Interviewer: The target is a pyrroline-5-carboxylate reductase catalytic N-terminal domain-containing protein from Enterobacterales: MKRTGILGLDALTEALVRDLFLADPDAQVFLSPGTGERAQRLSQEFPCWTLEDPQALVDEVDVLIISSDAASRPELYDRVQLRRALNLVSLVPEVSSQALRKCFRQAE

The starting binder is a nanobody, numbered sequentially along its chain: QLQLVESGGGLVQAGGSLRLSCTASGSVLSMGWFRQGPGKEREFVAYIFVLSGDKYYADSVKGRFTISRDNAKNTLYLQMNSLKSEDTAVYYCAALILLDKLYQVWGKGTRVTVSS

A model of the two together, with the target as the first chain:
Amino acid sequence: MKRTGILGLDALTEALVRDLFLADPDAQVFLSPGTGERAQRLSQEFPCWTLEDPQALVDEVDVLIISSDAASRPELYDRVQLRRALNLVSLVPEVSSQALRKCFRQAE
Amino acid sequence: QLQLVESGGGLVQAGGSLRLSCTASGSVLSMGWFRQGPGKEREFVAYIFVLSGDKYYADSVKGRFTISRDNAKNTLYLQMNSLKSEDTAVYYCAALILLDKLYQVWGKGTRVTVSS
């Protein structure tokens, strides 16, 4: 089973994590940041990993899901490189996955 | 390979209603509707998680649009009431599927035009 990364938590991404574990109890889910009420709640209920560094999260996972809050932080785009093989999924109302990927630095 | 087929788009007067459908060819984890208006980026409209049944709506459509799903037909619906010219867009069905990893799949879209 491939690894799923959640960069930032809101109501929609928390619901996705819950739904994923309902569908696959052996899901490998990594959260960044690991602080805050939603991340702590999820880690108490499910075997999620937490990573403080967004780049460490991106390097660990095969699929990256970005919350609206995380997508609005400009420092993220300067600090984080996305490799071409990484599958980026956006559920953010304001920004498409294609537009988000263009904002990040690219690596092979 | 999962296929998503939308239908139900068309021309409608402001204040009118339309019902969009999206049929998936296989099992999905979650489904939703997105739209892209003229000269705009694609935006979230509504989303449903299949196992929990939880539903989410963009603020701009709350109270006017209703997402629902017929699990037996593997079909997602969007009931759009009290349509406004601002709702004019191509509406896309999207789904998350769980195989060896999560995949996001998109339909081809169905056009909705709201005239005054």

Designer: All structures and binding changes here are computational predictions, not observations.

Interviewer: What does D to E at binder position 100 do?

Designer: D100 makes a backbone-to-backbone hydrogen bond with target K2. The variant ranks about the same, so the starting design remains the parent, our best so far. E100 keeps the bond, which presumably depends little on side-chain length.

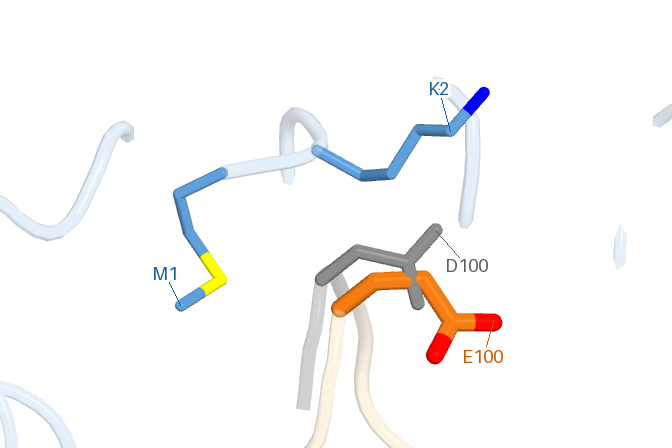
D to E at position 100 beside target M1 and K2, with the old side chain gray, the new one orange and target residues blue. Throughout, dashed lines are the polar contacts of just the one model drawn; the discussion ignores those that don't recur across predictions.

Interviewer: What about F to L at position 49 with Y to G at position 56?

Designer: F49 lies against target L12, A15, L16 and D19, and Y56 against A11, L12 and A15. The variant is predicted to bind far more weakly and is dropped. It cannot be placed reliably on the target. Removing both rings probably strips cover from this largely nonpolar helical face.

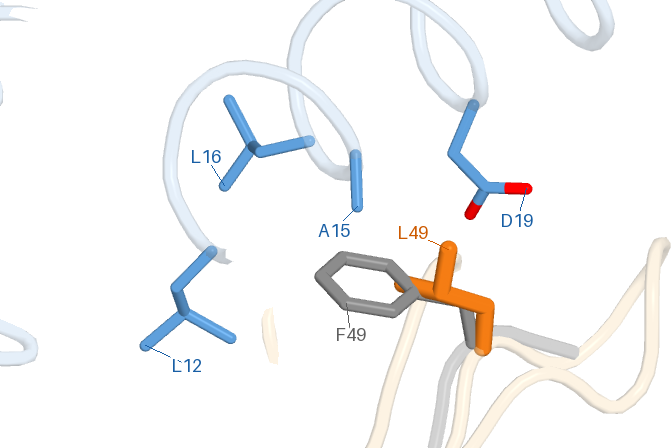
F to L at position 49, laid onto the parent's pose, with target L12, A15, L16 and D19.

Interviewer: And K to G at position 101 with Q to E at position 104?

Designer: K101 touches target K2 and V63, while Q104 touches V89. This comes out ahead in the prediction and becomes the parent. G101 only grazes K2, and E104 stays against V89. Removing a positive charge beside target K2 may help, though either replacement could contribute.

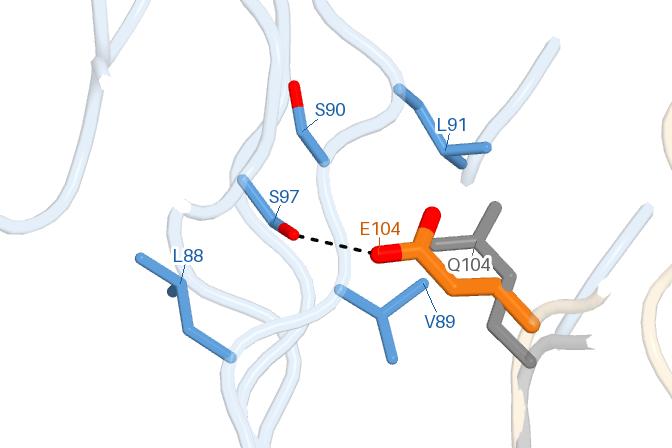
Q to E at position 104, with target V89, S90 and S97.

Interviewer: How about D to S at position 54 with E to Q at position 104?

Designer: D54 has no lasting target contact, and E104 touches target V89. The prediction is essentially unchanged, so the parent stays. S54 is also free of steady contacts, Q104 keeps V89 and hydrogen-bonds to the target's S90 backbone, and binder Y47 gains target L12. Position 104 apparently need not be charged.

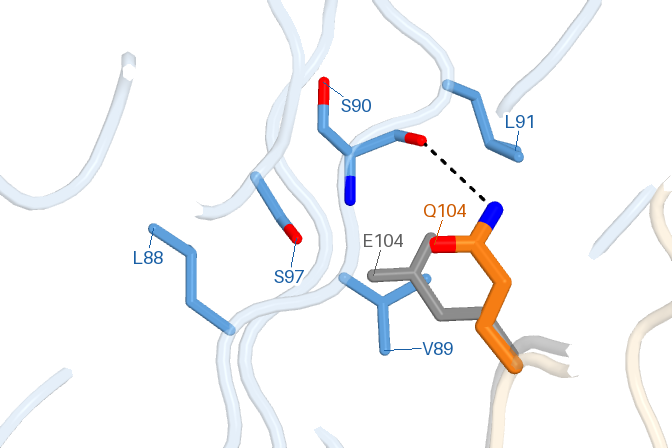
E to Q at position 104, with target V89, S90 and S97.

Interviewer: What happens with D to L at position 54 and L to V at position 96?

Designer: D54 lacks a steady partner, and L96 rests on target L16. There is a predicted gain, and both replacements carry forward. L54 brushes target A15, V96 lightly meets L16, V89 and L91, and binder E104 gains a hydrogen bond to the target's S90 backbone. Less charge and a smaller side chain may let the binder settle better, but their effects cannot be separated.

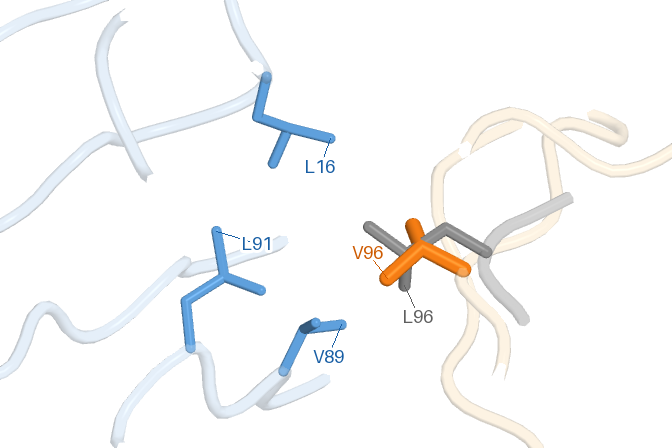
L to V at position 96, with target L16, V89 and L91.

Interviewer: And L to M at position 102 with E to R at position 104?

Designer: L102 touches target L20 and hydrogen-bonds through its backbone to N87. E104 touches target V89 and hydrogen-bonds to S97 and the S90 backbone. The variant ranks far lower and is set aside. M102 keeps its bond but trades L20 for target T4, L16 and I65. R104 bonds to the S90 and L91 backbones but loses V89 and S97, and binder F44 leaves target P93. The longer side chains may disturb the fit.

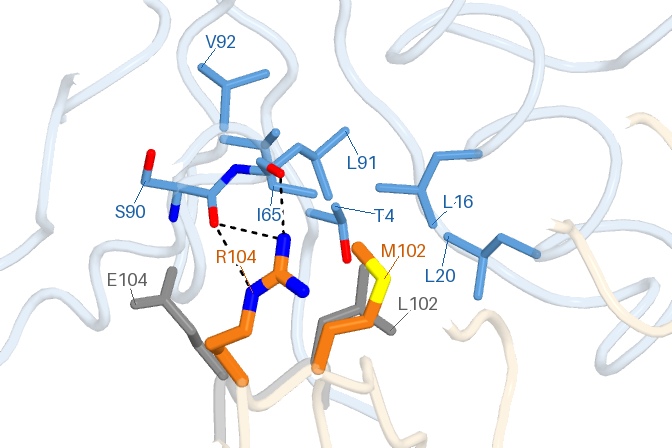
L to M at position 102 and E to R at position 104, with target T4, L16, L20, I65, S90 and L91.

Interviewer: What does G to E at position 101 do?

Designer: G101 just grazes target K2. The variant is predicted to bind more weakly, so glycine stays. E101 contacts target K2 and N87 and hydrogen-bonds to N87, while binder D100 loses its backbone bond to K2. That loss may not be the cause: the added negative charge could be unwelcome near binder D100 and target D62.

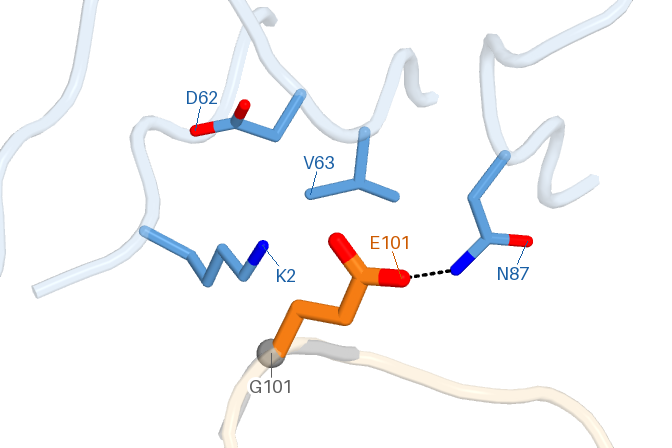
G to E at position 101, with target K2, D62, V63 and N87.

Interviewer: How about L to K at position 51 with E to A at position 104?

Designer: L51 lies against target L22 and A23, its backbone bonded to D19, and E104 engages target V89, S90 and S97. This comes out behind in the prediction and is not kept. K51 retains its contacts and also leans on D19, whereas A104 only brushes V89. The lost hydrogen bonds at 104 seem the likelier cause.

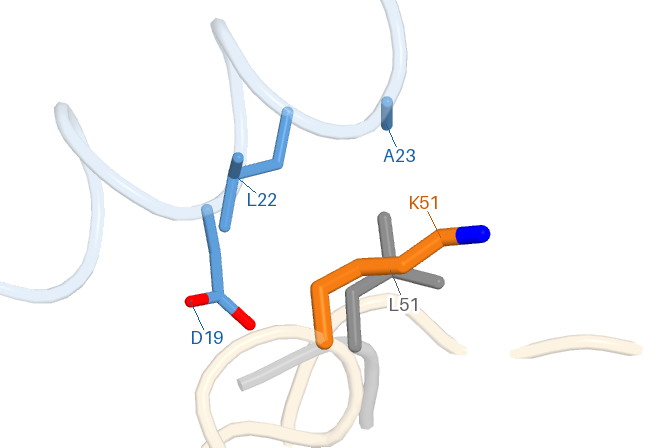
L to K at position 51, with target D19, L22 and A23.

Interviewer: What about L to W at position 29 with Y to K at position 47?

Designer: L29 touches target L16, D19 and L20, and Y47 lightly meets L91. The predicted loss is large, so the parent stands. The binder shifts: W29 covers target L12, A15, L16 and D19, while binder F49 leaves A15, L16 and D19. Binder K47, F49 and Y56 now meet target P93. The bulky tryptophan may displace F49, though the lysine could contribute.

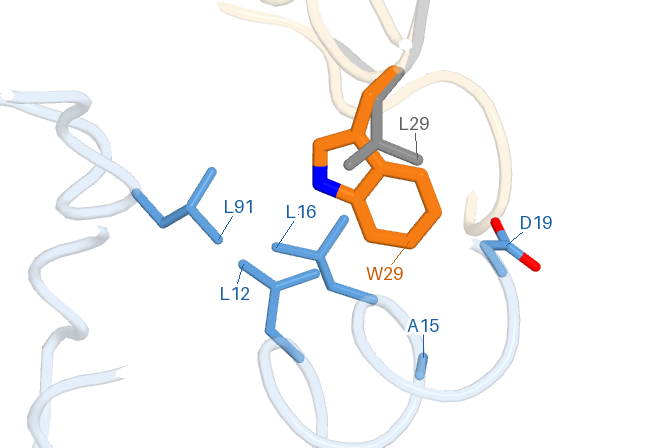
L to W at position 29, the parent laid onto the new pose, with target L12, A15, L16 and D19.

Interviewer: And S to A at position 52 with D to K at position 100?

Designer: S52 hydrogen-bonds to target D19 through both backbone and side chain, and D100 touches target K2 and bonds to its backbone. The variant ranks far lower and is dropped. Those backbone bonds survive and binder L98 gains target M1, but the hydroxyl bond disappears and binder E104 loses target S90. Both the missing hydroxyl and a positive charge beside K2 are plausible costs.

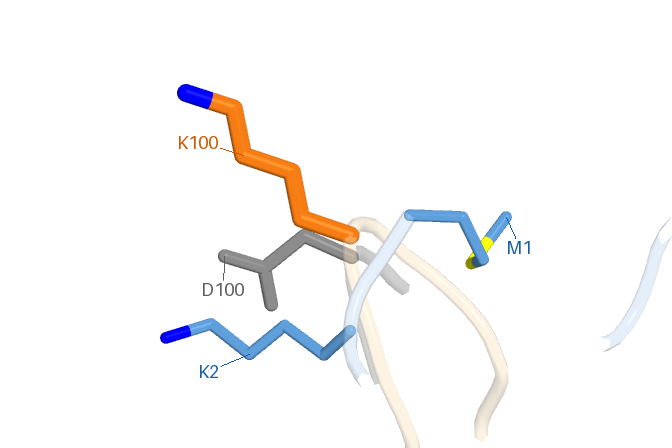
D to K at position 100, with target M1 and K2.

Interviewer: What comes of I to V at position 97 with G to Q at position 101?

Designer: I97 has no regular target contact, and G101 grazes target K2. The prediction is about level, and the parent stays. V97 makes no steady contact either. Q101 touches target K2, V63 and N87, hydrogen-bonding to N87. Binder D100 again loses its backbone bond, which suggests that charge better explains the earlier result with E101.

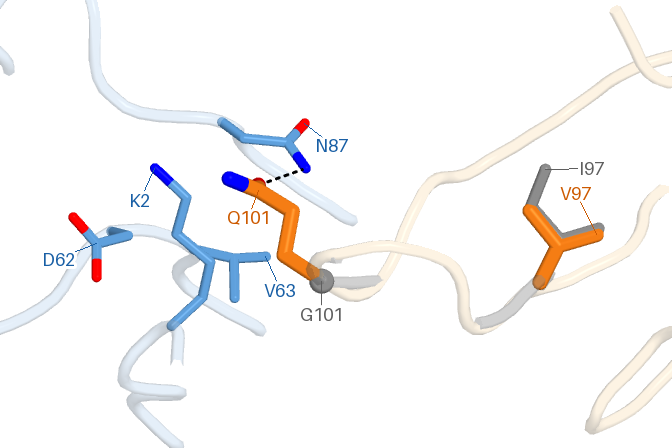
G to Q at position 101 and I to V at position 97, with target K2, D62, V63 and N87.

Interviewer: And L to A at position 99?

Designer: L99 has no consistent partner on the target. The variant ranks alongside the parent and is not adopted. A99 has none either, which probably explains the tolerance.

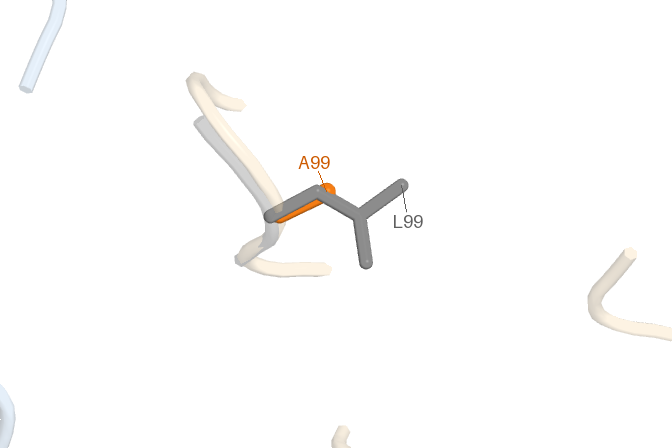
L to A at position 99, with no target residue close enough to draw.

Interviewer: What does Y to L at position 56 do?

Designer: In this parent Y56 touches target L12. Predicted binding hardly changes, so tyrosine stays. L56 keeps that contact, although binder L29 loses target D19. A nonpolar side chain seems sufficient here, even without a ring.

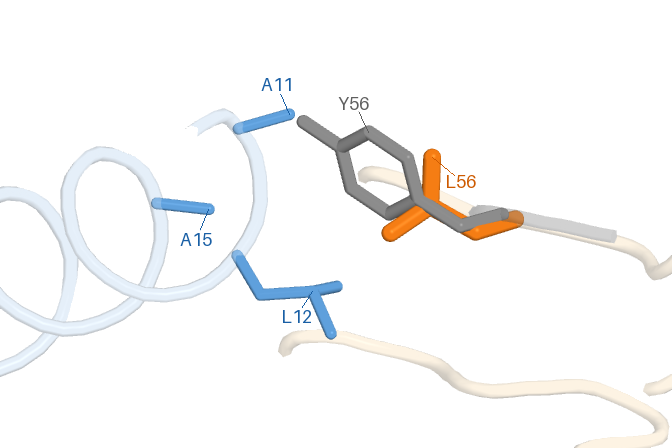
Y to L at position 56, with target A11, L12 and A15.

Interviewer: How about G to L at position 101 with E to M at position 104?

Designer: G101 skims target K2, while E104 touches V89 and bonds to S90 and S97. The variant comes out far behind in the prediction and is discarded. L101 contacts target K2, D62, V63 and N87, but binder D100 loses its hold on K2. M104 meets target V89 and L91 without hydrogen bonds. The added packing apparently fails to make up for the lost polar contacts.

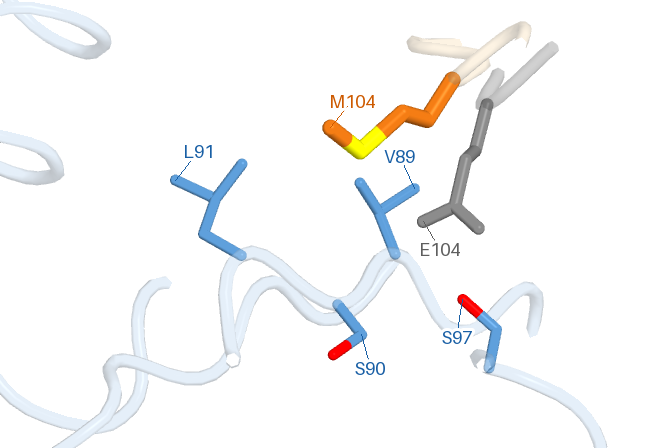
E to M at position 104, with target V89, S90, L91 and S97.

Interviewer: And Y to R at position 103 with E to Y at position 104?

Designer: Y103 lightly touches target N87 and V89, and E104 engages V89, S90 and S97. This is predicted to bind far more weakly, so neither is kept. No dependable pose emerges, leaving no new contacts to explain the result.

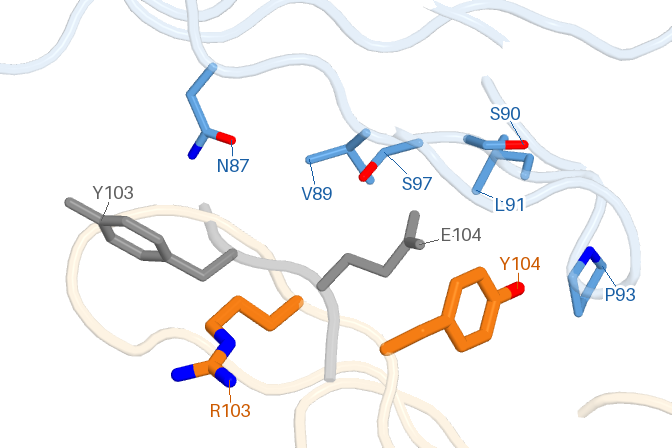
Y to R at position 103 and E to Y at position 104, with target N87, V89, S90 and S97.

Interviewer: What about V to M at position 50?

Designer: V50 hydrogen-bonds through its backbone to target D19. The variant is predicted to bind more tightly and becomes the parent. M50 only brushes D19, without that bond, and binder L29 loses its D19 contact. These contacts do not explain the predicted gain.

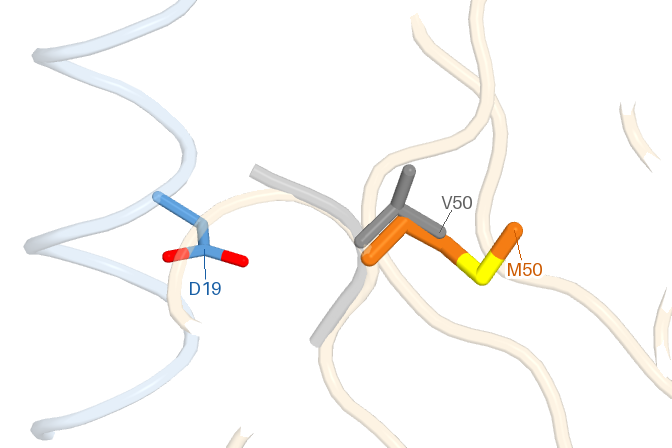
V to M at position 50, with target D19.

Interviewer: What happens with L to I at position 51 and E to H at position 104?

Designer: L51 lies against target D19, L22 and A23, its backbone bonded to D19, and E104 still engages target V89, S90 and S97. There is a large predicted loss, and the parent stays. I51 preserves its contacts, and binder M50 gains a backbone bond to D19, but H104 keeps only the S90 bond. That points toward position 104, without ruling out isoleucine's different branching.

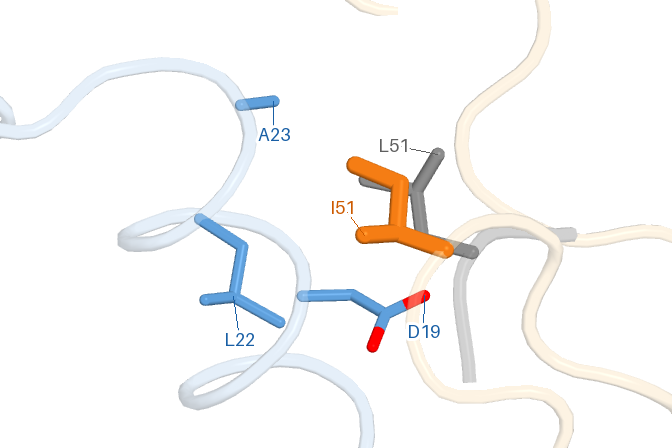
L to I at position 51, with target D19, L22 and A23.

Interviewer: And L to M at position 51 with L to S at position 102?

Designer: L51 meets target D19, L22 and A23, while L102 touches target L20 and bonds to N87. The variant ranks far lower and is dropped. Its placement is too uncertain to give contacts. A small polar serine may leave L20 poorly covered, but methionine could also matter.

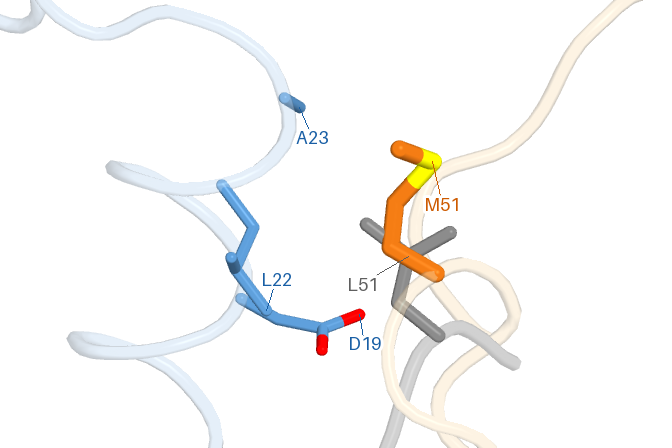
L to M at position 51, with target D19, L22 and A23.

Interviewer: Which design is best overall?

Designer: The one combining V to M at position 50, D to L at position 54, L to V at position 96, K to G at position 101 and Q to E at position 104. It ranks far higher than the start, with a confidently predicted interface.

Its sequence is: QLQLVESGGGLVQAGGSLRLSCTASGSVLSMGWFRQGPGKEREFVAYIFMLSGLKYYADSVKGRFTISRDNAKNTLYLQMNSLKSEDTAVYYCAAVILLDGLYEVWGKGTRVTVSS

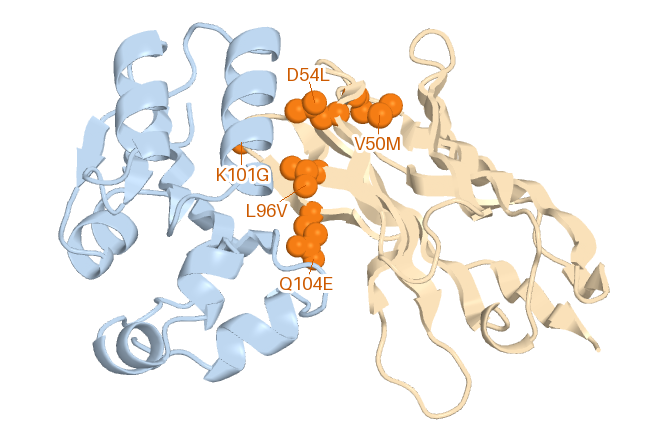
The whole final complex, with the target pale blue, the binder pale orange and side chains that differ from the start as orange spheres.

Interviewer: What does this target want from a binder?

Designer: The predictions favor nonpolar cover for its helical surface. Binder F49 spans target L12, A15, L16 and D19, binder L29, L98 and L102 gather around target L20, and binder L51 covers target L22 and A23. Tyrosine or leucine serves at position 56. Along the target's loop, binder F34 and F44 meet P93, and binder Y47 meets L91.

They also favor specific polar contacts: the backbones of binder 51 and 52 and the S52 hydroxyl with target D19, and the backbones of binder 100 and 102 with target K2 and N87, respectively. Position 104 suits glutamate or glutamine, which can both touch target V89 and bond to S90. Glycine or glutamine suits 101, and methionine is favored at 50 for unclear reasons.

The predictions argue against glutamate at 101. They also disfavor shrinking F49, enlarging L29, replacing S52 or L102, lysine at 100, and the other residues tried at 104, though these warnings are less certain because each rests on paired replacements.